# Shaping a nanobody against Acin_0406

The target was the UPF0102 protein Acin_0406 from Acidaminococcus: MHERTRFGRWGERAAAAYLRHQGYIIEAQNYSSSHGELDLVARKGHLLVFVEVKSRRTDLYGRPRDAVTEEKAARIRETAYEYLQDHKRPGDRIRYDVIEIMMLFGHFQLNHLKNYL

The starting binder was this nanobody: QVQLQESGGGLVQPGGSLRLSCAASGFTFRHYFMNWVRQAPEKGLEWVSAIYASDGTTYYKDSVKGRFTVSRDNAKNTLYLQMNSLKPEDAAQYYCAKDDFDINGDSWYRGQGTQVTVSS

A model of the two together, with the target as the first chain:
């Protein structure tokens, strides 16, 4: 198992804790289907949010955020569609977010990018 | 902004065929799964078919399986629905829809639709 995978899983737990603190209920973590994976599925009222978590232990100052690739975004949307078949309720709206977690010079930074793809 | 324009509807006899087209613009078509939905008189929106962007996998409502074929041409930003062996119960306004989804069907972003009428 690669070391960055352990940091990535820590990042997912941190993102989940952040979302709970912001008033979301975490409906799913690491949901999988034949078409892809969803890191976190969070709900706040009638808003259902599919969250991709990007974790970086060392990142350069000023470096722009890496975008979710178009291929990964397509798989996220398709996997979300499969999740929704069993979990969407009348009146639900959906949103796709990214949470970026960075460790810079020993300091934790979290950036919540709403409606990011 | 997202724009979807359906065409190819018309009047056809039972057992006949039609090919619907949906011209898409305002988004990167090849990265989004697409749907066909329809609305018959006195009914709500009914999902008909989907085609995935990632691998082209297709899905169909049971009542149209074997008769309808969804396809896409990413170079032309166009979604198609080939409808064969049409039945009176297929008569409806047909819409293409981008991957946005609402269980109630009312929030699917879609164009104006194209009318399919099946009569003897």
């Amino acid at each position: 198992m690669h070391e960055r995978t352990r940091f990535g899983r820590w990042g997912e737990r941190a993102a989940a804790a952040y979302l709970r603190h912001q008033g979301y209920i975490i409906e799913a973590q690491n949901y999988s289907s034949s078409h892809g994976e969803l890191d976190l599925v969070a709900r706040k009222g009638h808003l259902l949010v599919f969250v991709e978590v990007k974790s970086r232990r060392t990142d350069l100052y000023g470096r722009p955020r890496d975008a979710v690739t178009e291929e990964k975004a397509a798989r996220i949307r398709e996997t979300a569609y499969e999740y929704l078949q069993d979990h969407k309720r009348p009146g639900d709206r959906i949103r796709y977010d990214v949470i970026e977690i960075m460790m810079l010079f020993g300091h934790f930074q979290l950036n919540h990018l709403k409606n990011y793809l | 902004q997202v724009q979807l324009q359906e065409s190819g509807g018309g009047l056809v006899q039972p057992g006949g065929s039609l090919r619907l087209s949906c011209a898409a613009s305002g988004f990167t078509f090849r990265h989004y799964f697409m749907n066909w939905v329809r609305q018959a008189p006195e009914k709500g929106l009914e999902w008909v078919s989907a085609i995935y962007a990632s691998d082209g996998t297709t899905y169909y409502k049971d009542s149209v399986k074997g008769r309808f074929t969804v396809s896409r041409d990413n170079a032309k930003n166009t979604l198609y629905l080939q409808m064969n062996s049409l039945k009176p119960e297929d008569a409806a306004q047909y819409y293409c829809a981008k991957d946005d989804f609402d269980i109630n069907g009312d929030s699917w972003y879609r164009g104006q639709g194209t009318q399919v009428t099946v009569s003897s």

The site to keep in mind is a helical stretch of the target, where Glu70, Glu71, Glu78 and Glu82 mix with Ala74, Arg75, Arg77, Tyr81 and Gln85. His35, Lys88 and Asp92 lie in nearby loops, and Arg93 in a strand. Numbering runs sequentially along each chain, without an antibody scheme.

Every structure and binding outcome here was predicted by computer, and none was measured. In each round, a script made swaps in the best design so far, which we will call the template.

## Across the three binding loops

The starting nanobody could not be placed reliably on the target, so we cannot say what its residues touched. Round 1 tried Y52S/S54Y, moving a tyrosine two places along CDR2. The result was a predicted loss, with no dependable pose to explain it.

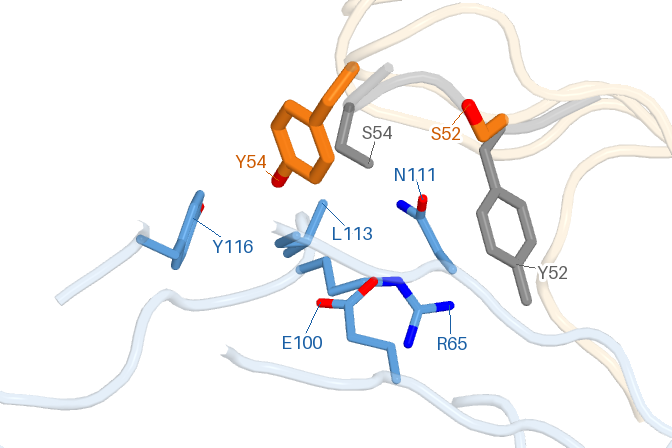
Y52S/S54Y near target Arg65, Glu100 and Tyr116, with the old binder overlaid on the new pose, old side chains gray, new ones orange and target residues blue. Only one of the repeated predictions is pictured each time, with dashes for its possible hydrogen bonds; the text counts only contacts that most of the models share.

Round 2, F33V/N104G, removed an aromatic ring from CDR1 and an amide from CDR3. This variant was predicted to bind more weakly, and its placement stayed uncertain.

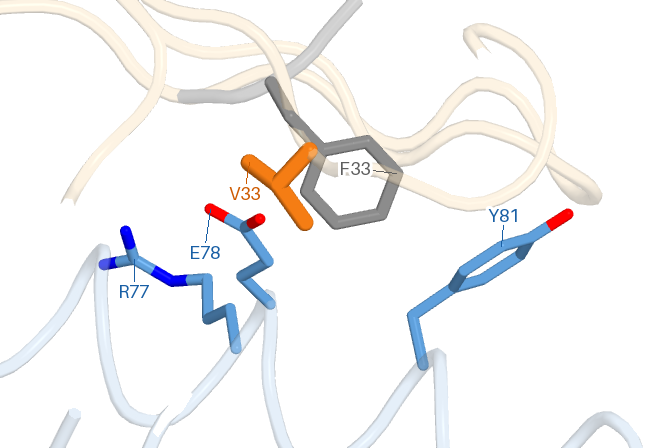
F33V beside target Arg77, Glu78 and Tyr81.

In round 3, D55G/I103A took an acid out of CDR2 and shortened a hydrophobic side chain in CDR3. The pair was predicted to be harmful, again without contacts to interpret.

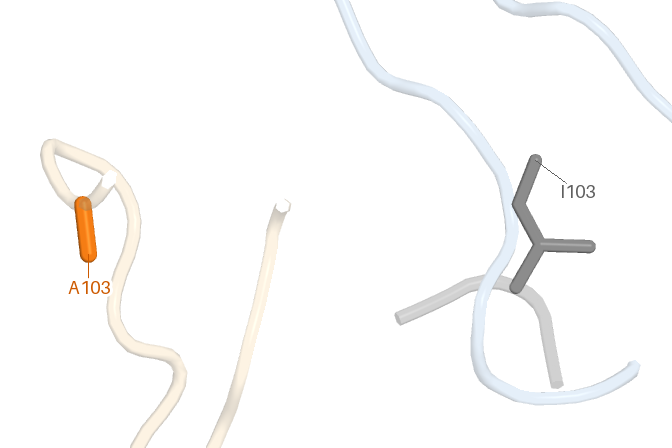
I103A, with the old binder overlaid on the new pose and no target residue near enough to draw.

Round 4 paired the CDR1 valine with a histidine in CDR2, as F33V/Y59H. A predicted loss followed, with no settled pose. Two losses now shared F33V, hinting that the ring mattered, although neither isolated it.

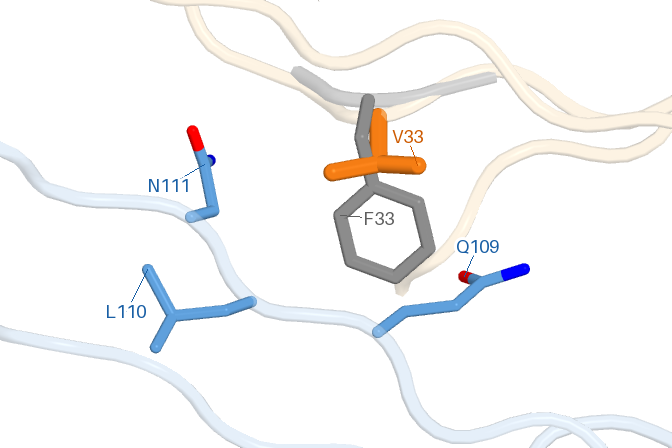
F33V near target Gln109, Leu110 and Asn111, with the old binder overlaid on the new pose.

Round 5 rewrote three neighbors in CDR2 through Y52L/A53G/S54N. The nanobody was predicted to bind more weakly and remained unplaced. Losing a ring or loosening the loop with glycine might have contributed.

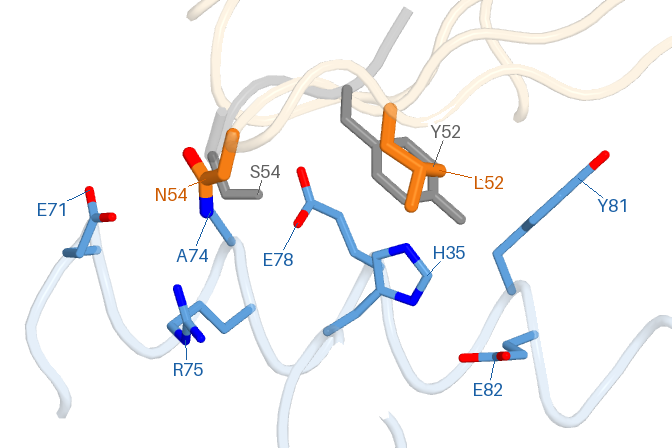
Y52L/S54N among target His35, Glu78, Tyr81 and Glu82.

Round 6 turned to CDR3, where D99E/F101W/I103L kept each residue's chemical class while changing its size or shape. These swaps were predicted to be harmful, and no reliable structure showed why.

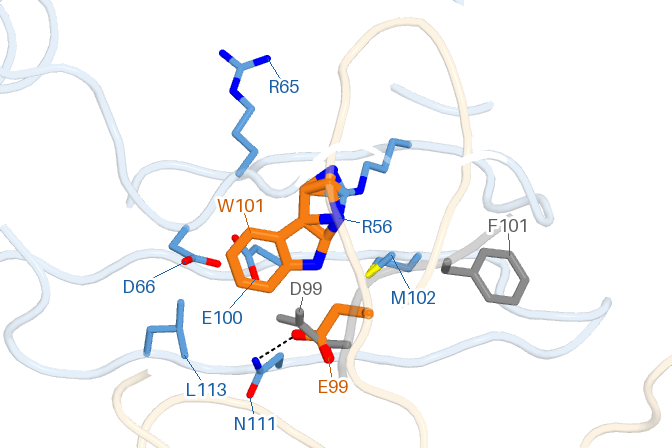
D99E/F101W near target Arg56, Arg65 and Met102, with the old binder overlaid on the new pose.

For round 7, S54Y/Y59L/I103F added rings to CDR2 and CDR3 and removed another from CDR2. That brought a predicted loss and left the pose unresolved.

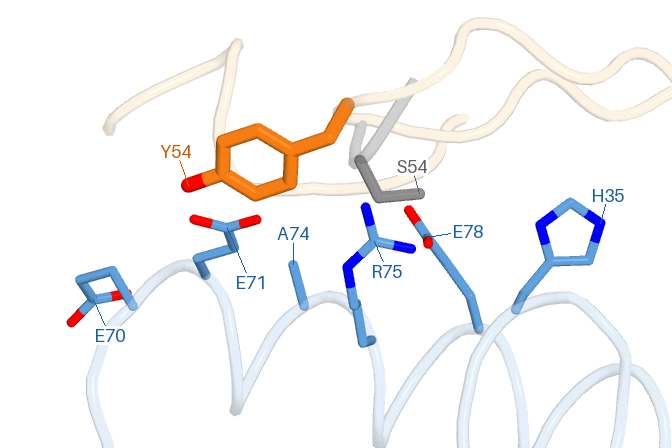
S54Y beside target His35, Glu71, Arg75 and Glu78.

Round 8, S54K/Y59N, gave CDR2 a positive charge and a small amide. It was predicted to be harmful, with no trustworthy contacts. All three variants lacking the binder's Tyr59 had now fallen behind, though each carried other swaps.

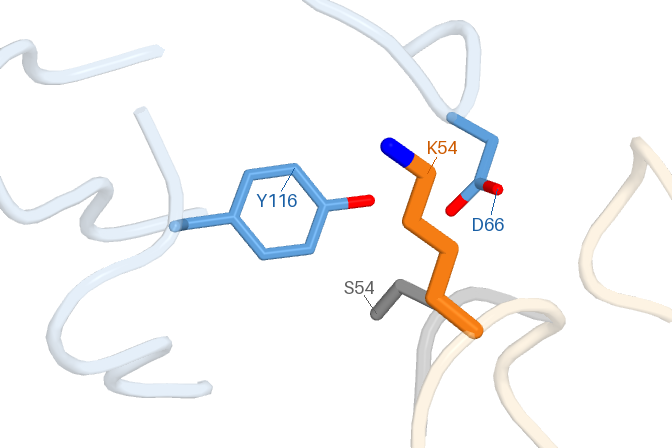
S54K near target Asp66 and Tyr116, with the old binder overlaid on the new pose.

Round 9 made a single swap in CDR2, Y52N. The variant was predicted to bind more weakly. Even without a firm pose, we can infer that a small polar amide was a poor substitute for the broad aromatic surface.

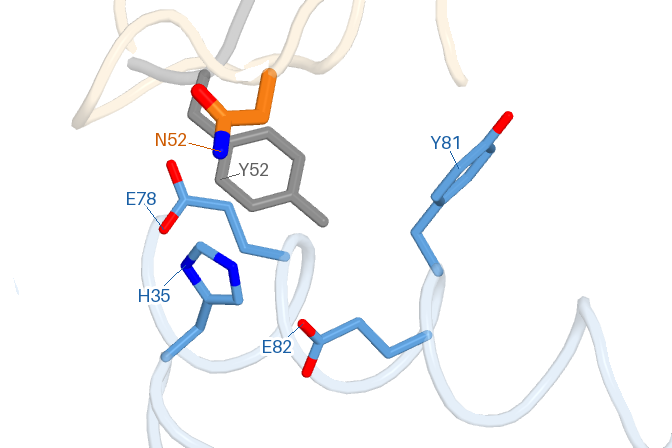
Y52N with target His35, Glu78, Tyr81 and Glu82.

Next door, round 10 used A53I to replace a methyl with a branched hydrophobic group. This was a predicted loss, still without a dependable placement. Perhaps branching so close to the backbone suited the loop poorly.

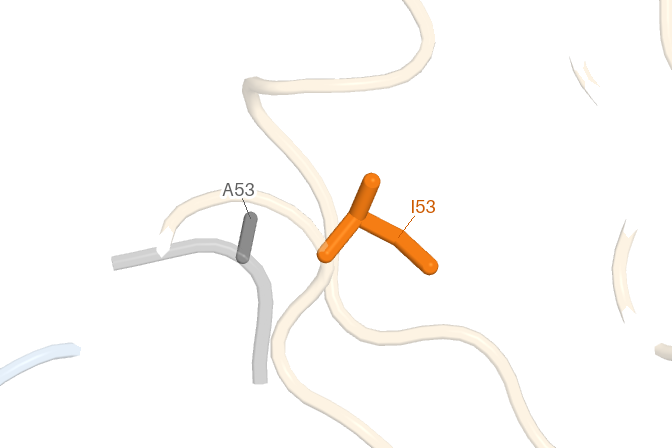
A53I, with the old binder overlaid on the new pose and no target residue within drawing distance.

Round 11 tried F101L, exchanging a CDR3 ring for an aliphatic side chain. The swap was predicted to be harmless but offered no advantage, so it was not kept. This variant did have a credible pose, with its Leu101 resting against target Tyr81, Leu84 and Ile94. Leucine plausibly suited that hydrophobic patch.

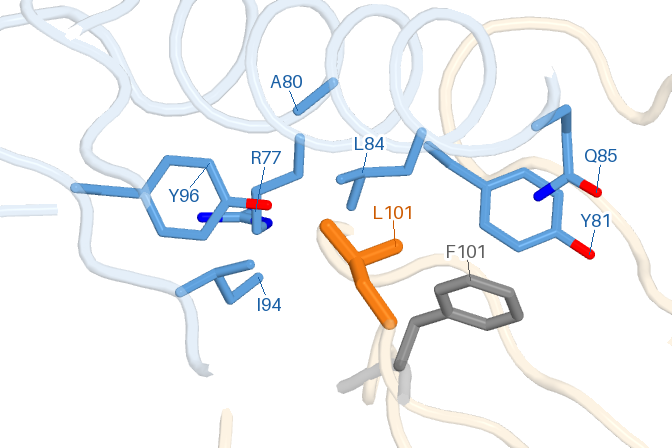
F101L among target Tyr81, Leu84, Ile94 and Tyr96.

In round 12, F33R/Y52R/I103F replaced rings in CDR1 and CDR2 with arginines and added a ring to CDR3. The combination was predicted to be harmful and gave no clear pose. It fitted the earlier hints that binder positions 33 and 52 preferred aromatics.

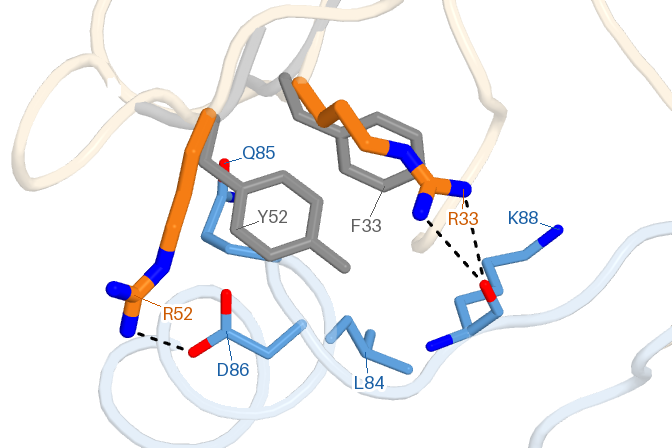
F33R/Y52R near target Leu84, Gln85, Asp86 and Lys88, with the old binder overlaid on the new pose.

Round 13, still working from the starting sequence, exchanged a CDR3 acid for a mostly neutral ring with D102H. This was a predicted gain, and the variant became the template. The complex could now be modelled, yet the binder's His102 made no consistent contact with the target. Shedding a negative charge may have eased the approach to a glutamate-rich surface, but direct contacts did not explain the result.

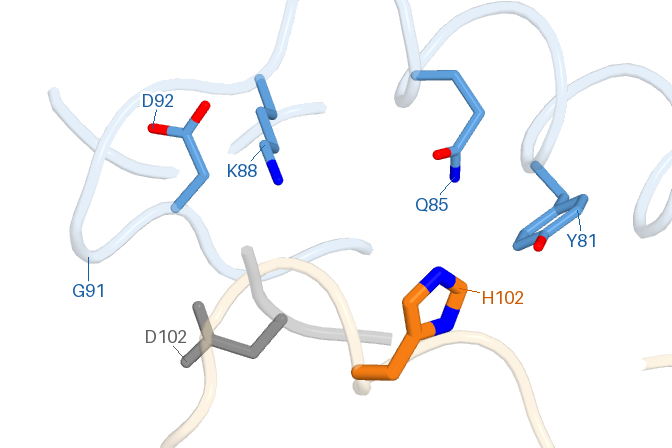
D102H with target Tyr81, Gln85, Lys88 and Asp92.

## Along the target's acidic helix

Round 14 changed all three loops with H31Y/Y52F/D106F. In the template, His31 lay against target Glu70 and made a backbone hydrogen bond to Arg77. The binder's Tyr52 sat among target His35, Glu78, Tyr81 and Glu82, hydrogen bonding to Glu82 and the backbone of Glu78. Its Asp106 had no stable partner on the target.

The trio was predicted to be helpful, and all three swaps joined the template. The new Tyr31 kept the backbone bond and spread across target Glu70, Glu71 and Ala74. Phe52 retained the same neighbors but lost both hydrogen bonds, suggesting that the ring mattered more than the hydroxyl. Phe106 made no lasting contact, while the binder's unchanged Tyr59 now met target Tyr81. Broader packing or the removal of another acid could have helped, but we cannot credit any one swap.

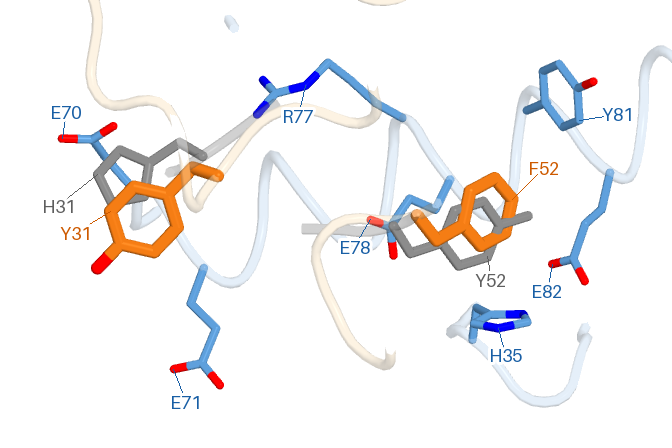
H31Y/Y52F with target His35, Glu70, Glu71, Arg77, Glu78, Tyr81 and Glu82.

Round 15 brought A53R/I103L. The binder's Ala53 had offered only a backbone hydrogen bond to target Glu78, while its Ile103 nestled against target Leu84, Lys88 and Ile94.

This variant was predicted to bind more tightly and became the template. Its Arg53 preserved the backbone bond, lay along target Ala74 and Glu78, and formed salt bridges with Glu71 and Glu78. The binder's Tyr59 also reached target Gln85. There were apparent costs: Arg53 approached the positive charge of target Arg75, Leu103 merely grazed target Arg93, and the binder's Ser54 lost its hydrogen bonds to target Glu78. The salt bridges plausibly outweighed these, although neither swap was tested alone. Unlike the isoleucine tried earlier at position 53, arginine has the reach and charge to engage both glutamates.

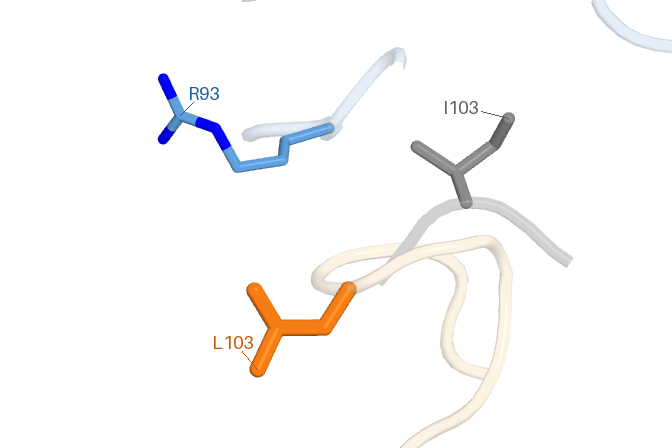
I103L near target Arg93, with the old binder overlaid on the new pose.

## The middle of the helix and the neighboring loop

Round 16 tried F33R/N104S. The template's Phe33 was tucked against target Arg77, Glu78 and Tyr81, whereas its Asn104 only brushed target Lys88 and Asp92.

The result was a large predicted loss, and the template stood. The variant could no longer be placed reliably. Arginine probably sacrificed the ring's packing while bringing a positive charge beside target Arg77. Every variant that replaced the binder's Phe33 had fared worse, though always with accompanying swaps, so a contribution from N104S remained possible.

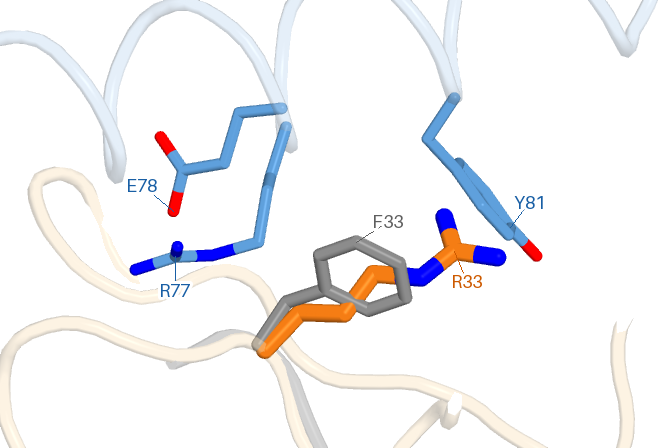
F33R beside target Arg77, Glu78 and Tyr81, with the variant overlaid on the earlier design's pose.

## The whole interface

The best design came from round 15 and carried H31Y/Y52F/A53R/D102H/I103L/D106F: QVQLQESGGGLVQPGGSLRLSCAASGFTFRYYFMNWVRQAPEKGLEWVSAIFRSDGTTYYKDSVKGRFTVSRDNAKNTLYLQMNSLKPEDAAQYYCAKDDFHLNGFSWYRGQGTQVTVSS

It was predicted to bind far more tightly than the start, with moderate confidence in the modelled interface.

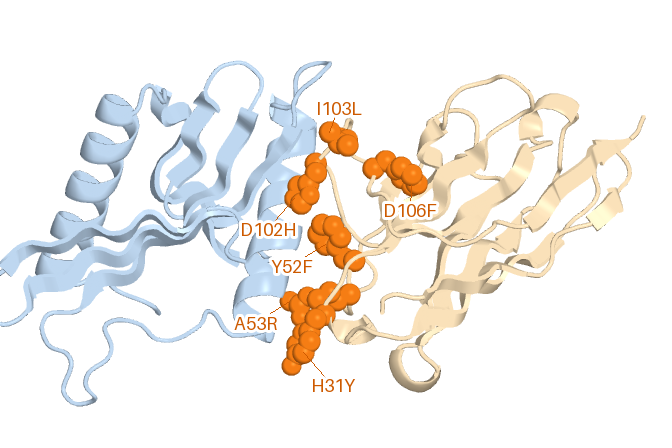
The final complex, with the target pale blue, the binder pale orange and side chains that differ from the start as orange spheres.

So what did this target want? The predictions favored aromatic side chains along its helix: tyrosines at binder positions 31, 32 and 59, and phenylalanines at 33 and 52. They also favored a long, positive side chain at 53, reaching target Glu71 and Glu78. Around that core, the binder's Asp55 and Thr57 hydrogen bonded to target His35, and its Asp99 formed a salt bridge with target Arg77, against which binder Tyr32 also rested. Tyr32 and Thr57 were never varied, so their roles came from the model alone.

The predictions argued against small, aliphatic or charged replacements for the rings at binder positions 33 and 52, against giving up Tyr59, and against isoleucine at 53, although much of that evidence came from combined swaps. On charge, they favored keeping the acids that had partners, at 55 and 99, and using neutral side chains at 102 and 106, where the binder made no steady contact.